The starting design is a 122-residue nanobody (VHH) modelled against a mostly helical face of its target, 5-carboxymethyl-2-hydroxymuconate Delta-isomerase from Hyphomicrobiales. Every structure and outcome here is computed, and none rests on a binding measurement.

Target sequence: MPHFVIEYSARSETSPAIDFAVLMEQLGQAAADTGVVKLEDIKLRSIPFESFRLNDGSRSFLHLTVSLLAGRTPQQKAALALTCRATLVSLCPDINAVSVDIRDMDSHAYKKRVAKNRSLLT

Starting design: QVQLQESGGGLVQPGGSLRLSCAASGYTGDEALSNWVRQAPGEGREWVSGIYSEDGSTYYADSVKGRFTIARDNVKNTLYLLMDSLKSDDTAVYYCARLDIDRRRRKVTLYWGQGTQVTVSS

The predicted pose of the binder on its target:
């Protein structure tokens, strides 16, 4: 049920491409290791931004939003946020501005459905 | 492999002070987010404080801010927690938790110590 959305500045000519397969694997595992979220519940995705402006002169950004059901303590959310930011900074060292935000979802309004993968019928 | 060993716990009166230590040994990664986490009897784990090796940034739970100080000795590879103005609700087992970062292998691993008991009795 936790949603991890990575918004990032698209490639500049001076930055290597981000290996999102590795990043998402390591980010999900590090987050789960805090005990705040379960690994199997984590859904990750990334969104590139071709046009952006950072008024402090930074040339690149990466912002993670984690949306999870309400009920975690501020301490749990802080531990999760710090763990995620450390992972992102370490695996994306060429990104100037890295930030993480943890947001609560309303437990009465969040609905999901997960269907099994259909097999091919012969 | 990283081994973490805490020390410095004990019995103290309210208003007293303690200094916890966490020695890291074995092969450590390039960077770490090093943390203190506590667990009171019958409670879940509560993140207390963290320090990031790259920039020395420190972070504190609101419940301990202004009373606790986290620090590192890079030469000894030792993490410290100076606890002042202790209260009865600070009674817990205190764990060292190290998010160890190996940038070359692109791997992040969370290690835990075995804990040290802090008891604040009135």
């Amino acid at each position: 049920m936790p949603h991890f959305v990575i918004e990032y500045s698209a490639r500049s000519e001076t930055s290597p491409a981000i290996d999102f397969a590795v990043l998402m694997e390591q980010l999900g595992q590090a987050a789960a290791d805090t005990g705040v979220v379960k690994l199997e519940d984590i859904k990750l995705r990334s969104i590139p931004f071709e046009s952006f402006r950072l008024n402090d002169g930074s040339r690149s950004f990466l912002h993670l939003t984690v949306s999870l059901l309400a009920g975690r303590t501020p301490q749990q959310k802080a531990a999760l946020a710090l763990t995620c930011r450390a992972t992102l900074v370490s695996l994306c060292p060429d990104i100037n501005a890295v930030s993480v935000d943890i947001r609560d979802m309303d437990s009465h309004a969040y609905k999901k459905r997960v269907a099994k993968n259909r097999s091919l019928l012969t | 492999q990283v081994q973490l060993q805490e020390s410095g716990g004990g019995l103290v009166q309210p208003g007293g002070s303690l200094r916890l230590s966490c020695a890291a040994s074995g092969y450590t990664g390039d960077e770490a987010l090093s943390n203190w986490v506590r667990q009171a009897p019958g409670e879940g784990r509560e993140w207390v404080s963290g320090i990031y090796s790259e920039d020395g940034s420190t972070y504190y739970a609101d419940s301990v801010k202004g009373r606790f100080t986290i620090a590192r000795d890079n030469v000894k590879n030792t993490l410290y927690l100076l606890m002042d103005s202790l209260k009865s609700d600070d009674t817990a087992v205190y764990y060292c938790a190290r998010l160890d970062i190996d940038r070359r292998r692109r791997k992040v691993t969370l290690y835990w110590g075995q804990g040290t008991q802090v008891t604040v009795s009135s």

Residues are numbered sequentially along each chain, not by an antibody scheme. The binder's L33 (CDR1), W47 (framework) and Y59 (CDR2) gather around target L82. Y59 also hydrogen-bonds to target R85, while binder Y52 lies against target A86 and V89 and hydrogen-bonds to S90. In CDR3, R106 forms a salt bridge with target D19, V108 rests on target T87 and L91, and L110 meets target D33.

## Step 1: position 108

Swapping V to T at position 108, in CDR3, reduces predicted binding. The valine makes a backbone hydrogen bond to target Q26 and sits against T87 and L91, whereas the threonine variant cannot be placed reliably. The two side chains are similar in shape, so the likely cost is a hydroxyl where a methyl suits the surface. V108 stays.

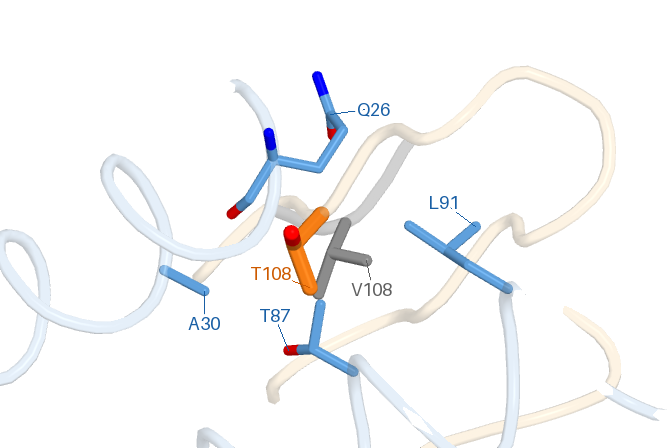
V to T at position 108, laid onto the earlier pose, with the old side chain gray, the new one orange and target Q26, A30, T87 and L91 blue. Only one of the repeated predictions is pictured each time, with dashes for its possible hydrogen bonds; only those that persist from model to model count as bonds in the text.

## Step 2: position 107

With K to N at position 107, also in CDR3, the design is predicted to bind more weakly. The lysine only grazes target Q26 and L91, yet the asparagine variant has no dependable binding pose. Such light contacts do not explain the loss, and the swap is dropped.

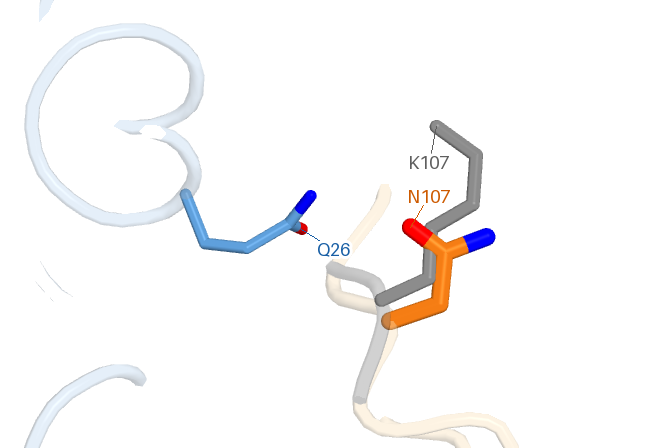
K to N at position 107, beside target Q26.

## Step 3: position 110

The CDR3 swap L to I at position 110 greatly improves predicted binding. Both residues lie against target D33, but elsewhere binder I101 gains contact with target L91, and binder R103 hydrogen-bonds to the backbone of target S90. Isoleucine branches closer to the main chain, which may settle the loop into a better fit. This becomes the best design so far.

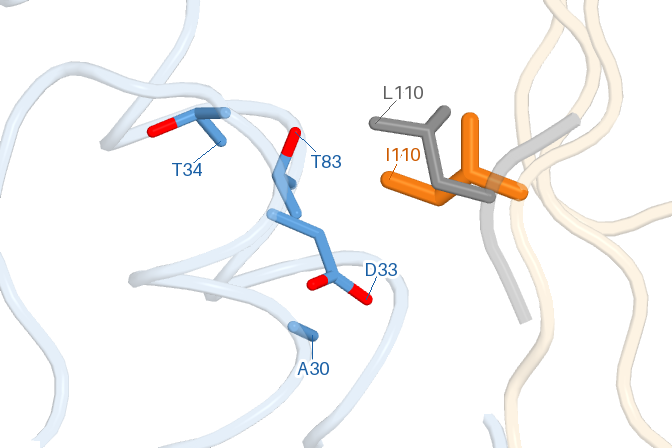
L to I at position 110, among target A30, D33, T34 and T83.

## Step 4: position 107

Predicted binding is essentially unchanged by K to R at position 107. In the best design so far the lysine rests against target Q26, and arginine does likewise. One long, positive side chain seems to serve as well as the other, so K107 is kept.

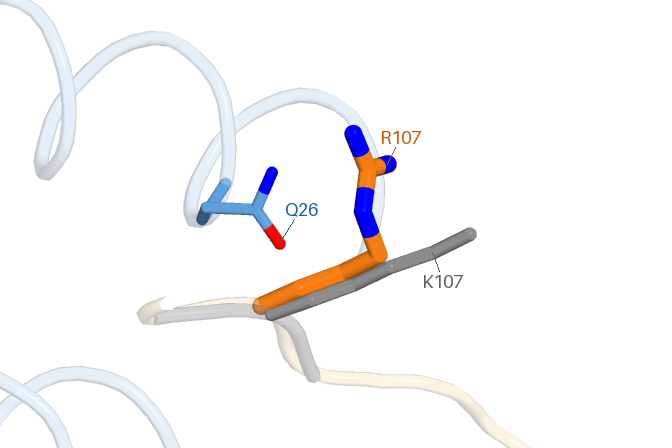
K to R at position 107, next to target Q26.

## Step 5: position 33

A variant with L to I at position 33, in CDR1, underperforms in silico. Either side chain touches target L82 and A86, and binder L99 even gains a contact with A86. The contacts alone do not account for the result, though leucine's shape may fit this stretch of helix better. L33 remains.

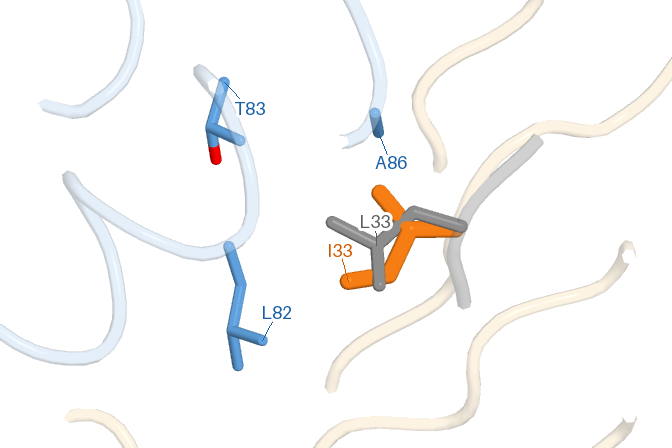
L to I at position 33, facing target L82, T83 and A86.

## Step 6: position 59

Changing Y to E at position 59, in CDR2, sharply reduces predicted binding. Glutamate still reaches target L82, as tyrosine does, but it offers that nonpolar side chain a charged group in place of a broad ring. This mismatch is the probable cause, and the tyrosine is retained.

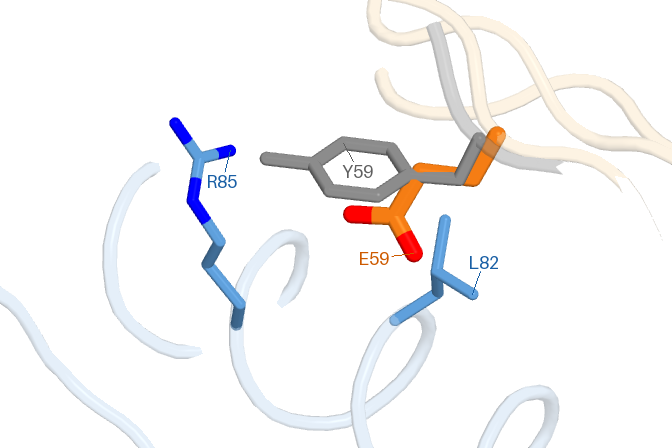
Y to E at position 59, with target L82 and R85.

## Step 7: position 54

With E to D at position 54, in CDR2, the nanobody is predicted to bind more tightly. The glutamate merely brushes target V89, while aspartate forms a salt bridge with target R85. The charge is the same, so the shorter side chain apparently puts it in a more useful place. D54 joins I110 in the best design so far.

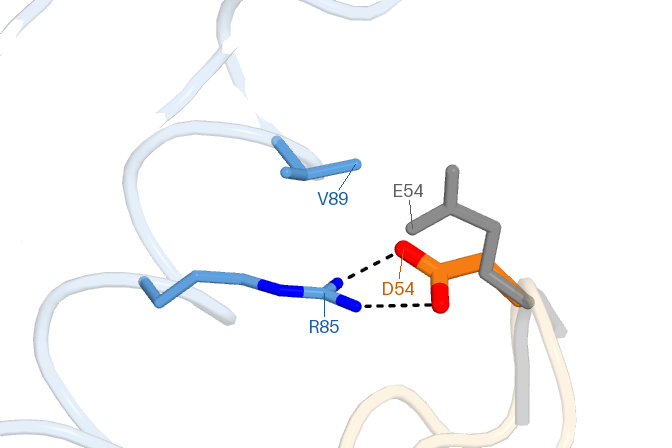
E to D at position 54, near target R85 and V89.

## Step 8: position 107

Swapping K to T at position 107 leaves predicted binding about level. Threonine keeps the lysine's contact with target Q26 despite being short and neutral, which suggests that this contact needs neither length nor positive charge. The design continues with K107.

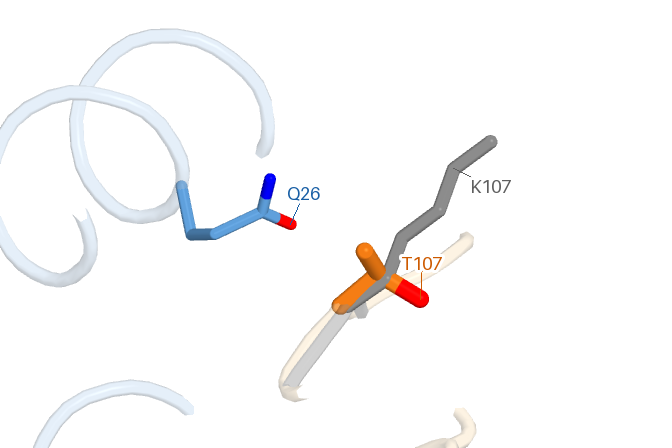
K to T at position 107, alongside target Q26.

## Step 9: position 55

Predicted binding falls with D to I at position 55, in CDR2. In the best design so far, this aspartate shares target R85 with binder D54, each forming a salt bridge. Isoleucine hardly reaches the arginine and cannot pair with its charge, which plausibly explains the decline. D55 stays.

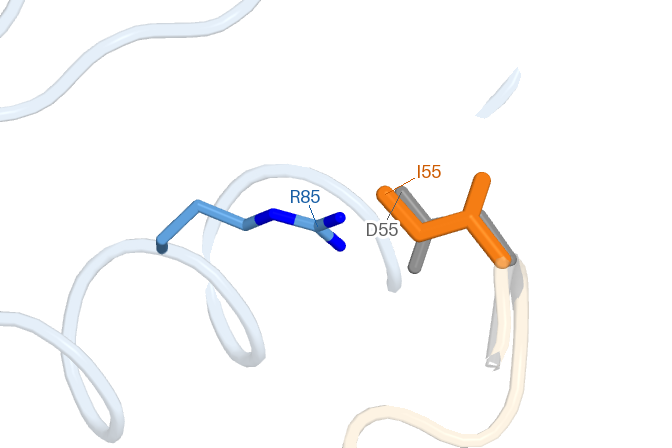
D to I at position 55, beside target R85.

## Step 10: position 52

The CDR2 swap Y to R at position 52 underperforms by a wide margin in silico. The tyrosine now lies across target L82, R85 and A86 and hydrogen-bonds to the backbone of L82. With arginine, no convincing pose emerges. Losing the ring and bringing a positive charge near target R85 could both contribute, and the swap is set aside.

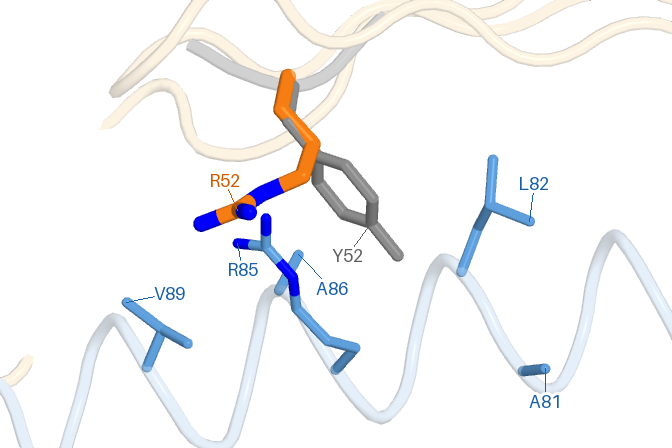
Y to R at position 52, laid onto the earlier pose, with target A81, L82, R85, A86 and V89.

## Step 11: position 52

With Y to D at position 52, the design is predicted to bind more weakly. Aspartate trades the tyrosine's packing and hydrogen bond for a salt bridge with target R85, while binder D54 and D55 both lose theirs. New contacts from binder D54, Y59 and L99, to target V89, R85 and A86 respectively, do not make up the difference. The added acid seems only to displace its neighbours, so Y52 is kept.

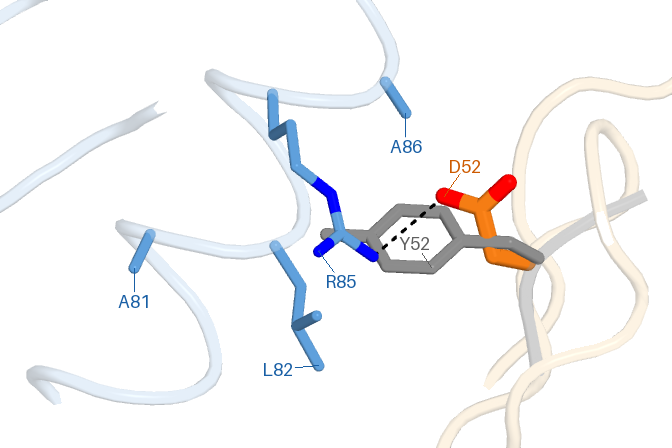
Y to D at position 52, facing target A81, L82, R85 and A86.

## Step 12: position 103

Changing R to Y at position 103, in CDR3, reduces predicted binding. Arginine donates a hydrogen bond to the backbone of target S90, whereas tyrosine simply leans on that residue. The polar link appears to be worth more than the ring's packing, and R103 remains.

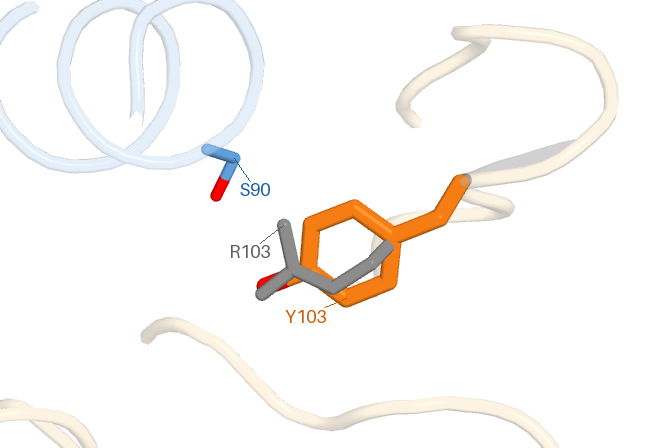
R to Y at position 103, next to target S90.

## Step 13: position 55

A variant carrying D to P at position 55 underperforms in silico. Proline gives up the salt bridge with target R85 and makes no lasting contact of its own, and binder D54 loses its bridge too. Proline's constrained backbone may reshape the CDR2 turn, spreading the damage next door. The aspartate is retained.

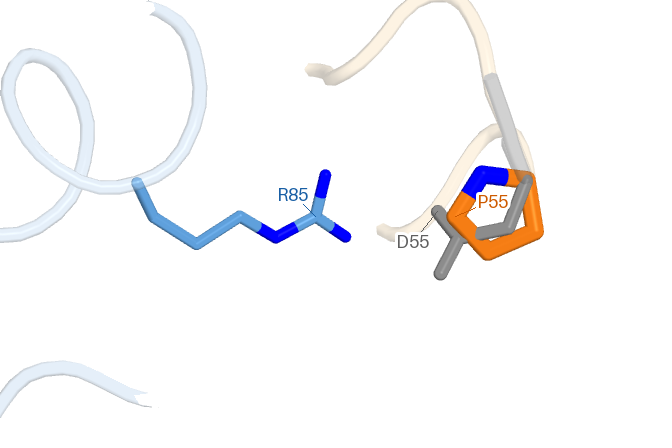
D to P at position 55, near target R85.

## Step 14: position 50

Predicted binding drops steeply with G to R at position 50, in CDR2. The glycine only skims target L82, and the arginine variant cannot be positioned with confidence. There is probably no room for a long, charged side chain among the binder residues surrounding that leucine. G50 stays.

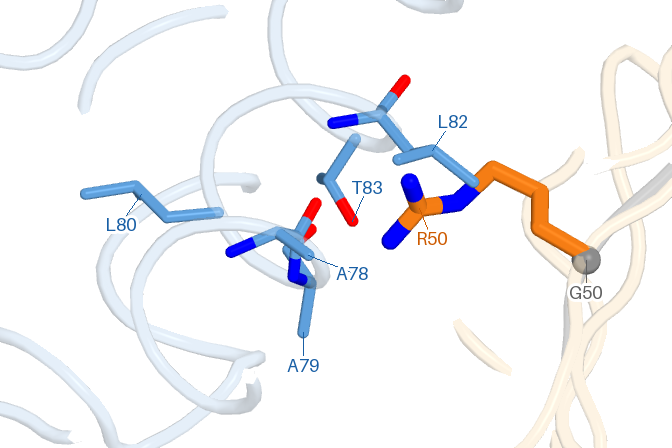
G to R at position 50, laid onto the earlier pose, with target A78, A79, L80, L82 and T83.

## Step 15: position 59

Swapping Y to W at position 59 makes no clear difference to predicted binding. Tryptophan keeps the contact with target L82 and adds A78. Meanwhile binder W47 leaves target Q75, A78 and L82 for T34, and binder D54 picks up target V89. The gains and losses seem to cancel, and Y59 is carried forward.

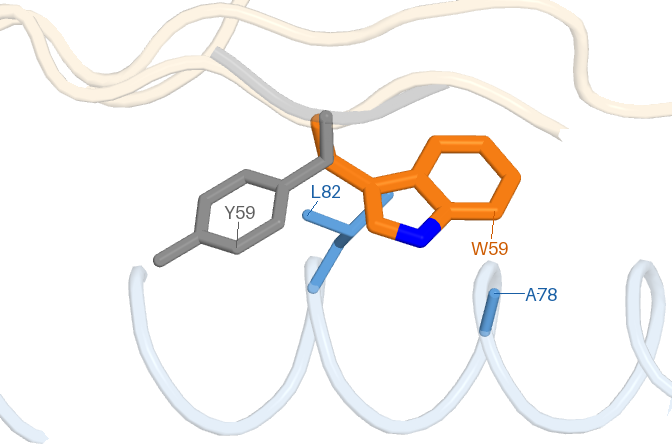
Y to W at position 59, against target A78 and L82.

## Step 16: position 59

With Y to H at position 59, predicted binding is about the same. Histidine rests on target L82 just as tyrosine does. Since tyrosine, tryptophan and histidine fare alike and glutamate fares much worse, a ring appears to matter more than its exact size. The best design so far keeps its tyrosine.

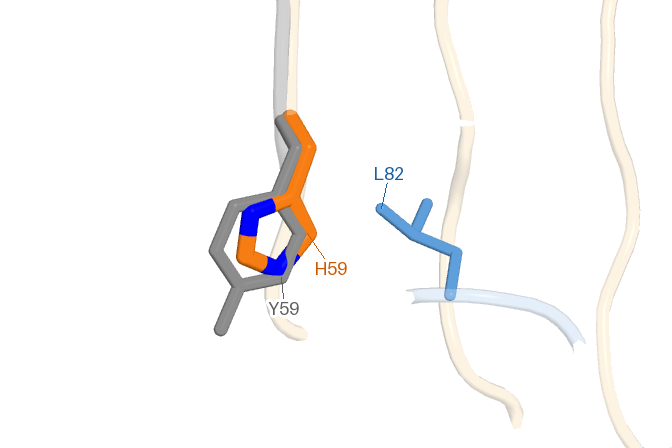
Y to H at position 59, beside target L82.

## Step 17: position 35

The CDR1 swap N to G at position 35 weakens predicted binding. Asparagine has only a glancing contact with target L82, and glycine has no steady one. Binder W47 loses target Q75 and A78, and binder I110 loses target D33, although binder D54 gains target V89 and binder S57 hydrogen-bonds to target R85. N35 may support the residues around it, and it is kept.

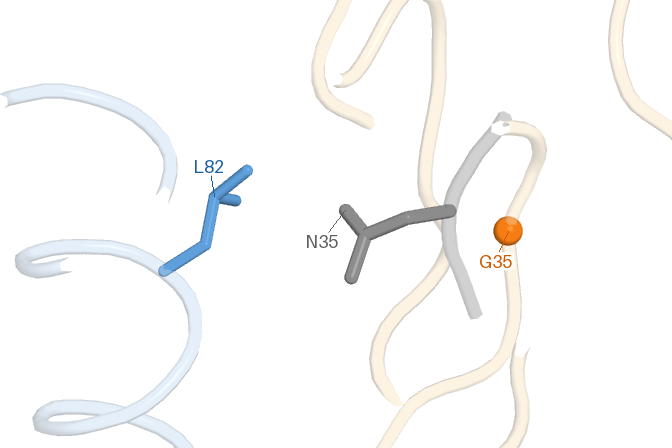
N to G at position 35, near target L82.

## Step 18: position 110

With I to E at position 110, the nanobody is predicted to bind far more weakly. Isoleucine sits against target D33, while the glutamate variant finds no reliable pose. Repulsion between the two acidic side chains is a likely reason, along with the loss of isoleucine's shape. I110 stays.

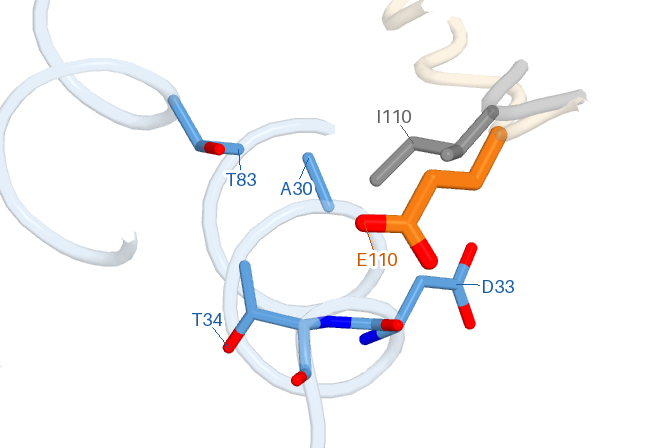
I to E at position 110, laid onto the earlier pose, with target A30, D33, T34 and T83.

## The final design

The best design overall is the one from step 7, combining L to I at position 110 with E to D at position 54. It is predicted to bind far more tightly than the starting design, and its interface is modelled with confidence.

Final sequence: QVQLQESGGGLVQPGGSLRLSCAASGYTGDEALSNWVRQAPGEGREWVSGIYSDDGSTYYADSVKGRFTIARDNVKNTLYLLMDSLKSDDTAVYYCARLDIDRRRRKVTIYWGQGTQVTVSS

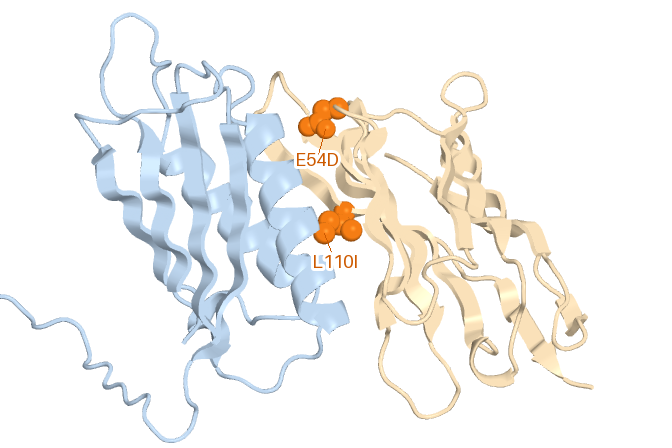
The whole final complex, with the target pale blue, the binder pale orange and the side chains that differ from the start as orange spheres.

## What this target wants from a binder

Around target L82, the predictions favor close nonpolar and aromatic packing, supplied by binder L33, W47, Y52 and Y59. Leucine is preferred to isoleucine at 33, and tyrosine to either charged residue tried at 52, while 59 accepts other rings. Binder G50 and N35 are best kept even though they scarcely meet the target. For target R85, the favored partners are aspartates at binder positions 54 and 55.

In CDR3, the predictions favor isoleucine at 110, valine at 108 and an arginine at 103 that bonds to the backbone of target S90. Position 107 tolerates lysine, arginine or threonine, though asparagine underperforms in the starting design. The salt bridge from binder R106 to target D19 appears in both the starting and final models, but no swap tests it.

The largest predicted losses all come from misplaced charge, so the main things to avoid in the binder are glutamate at 59 or 110 and arginine at 50 or 52.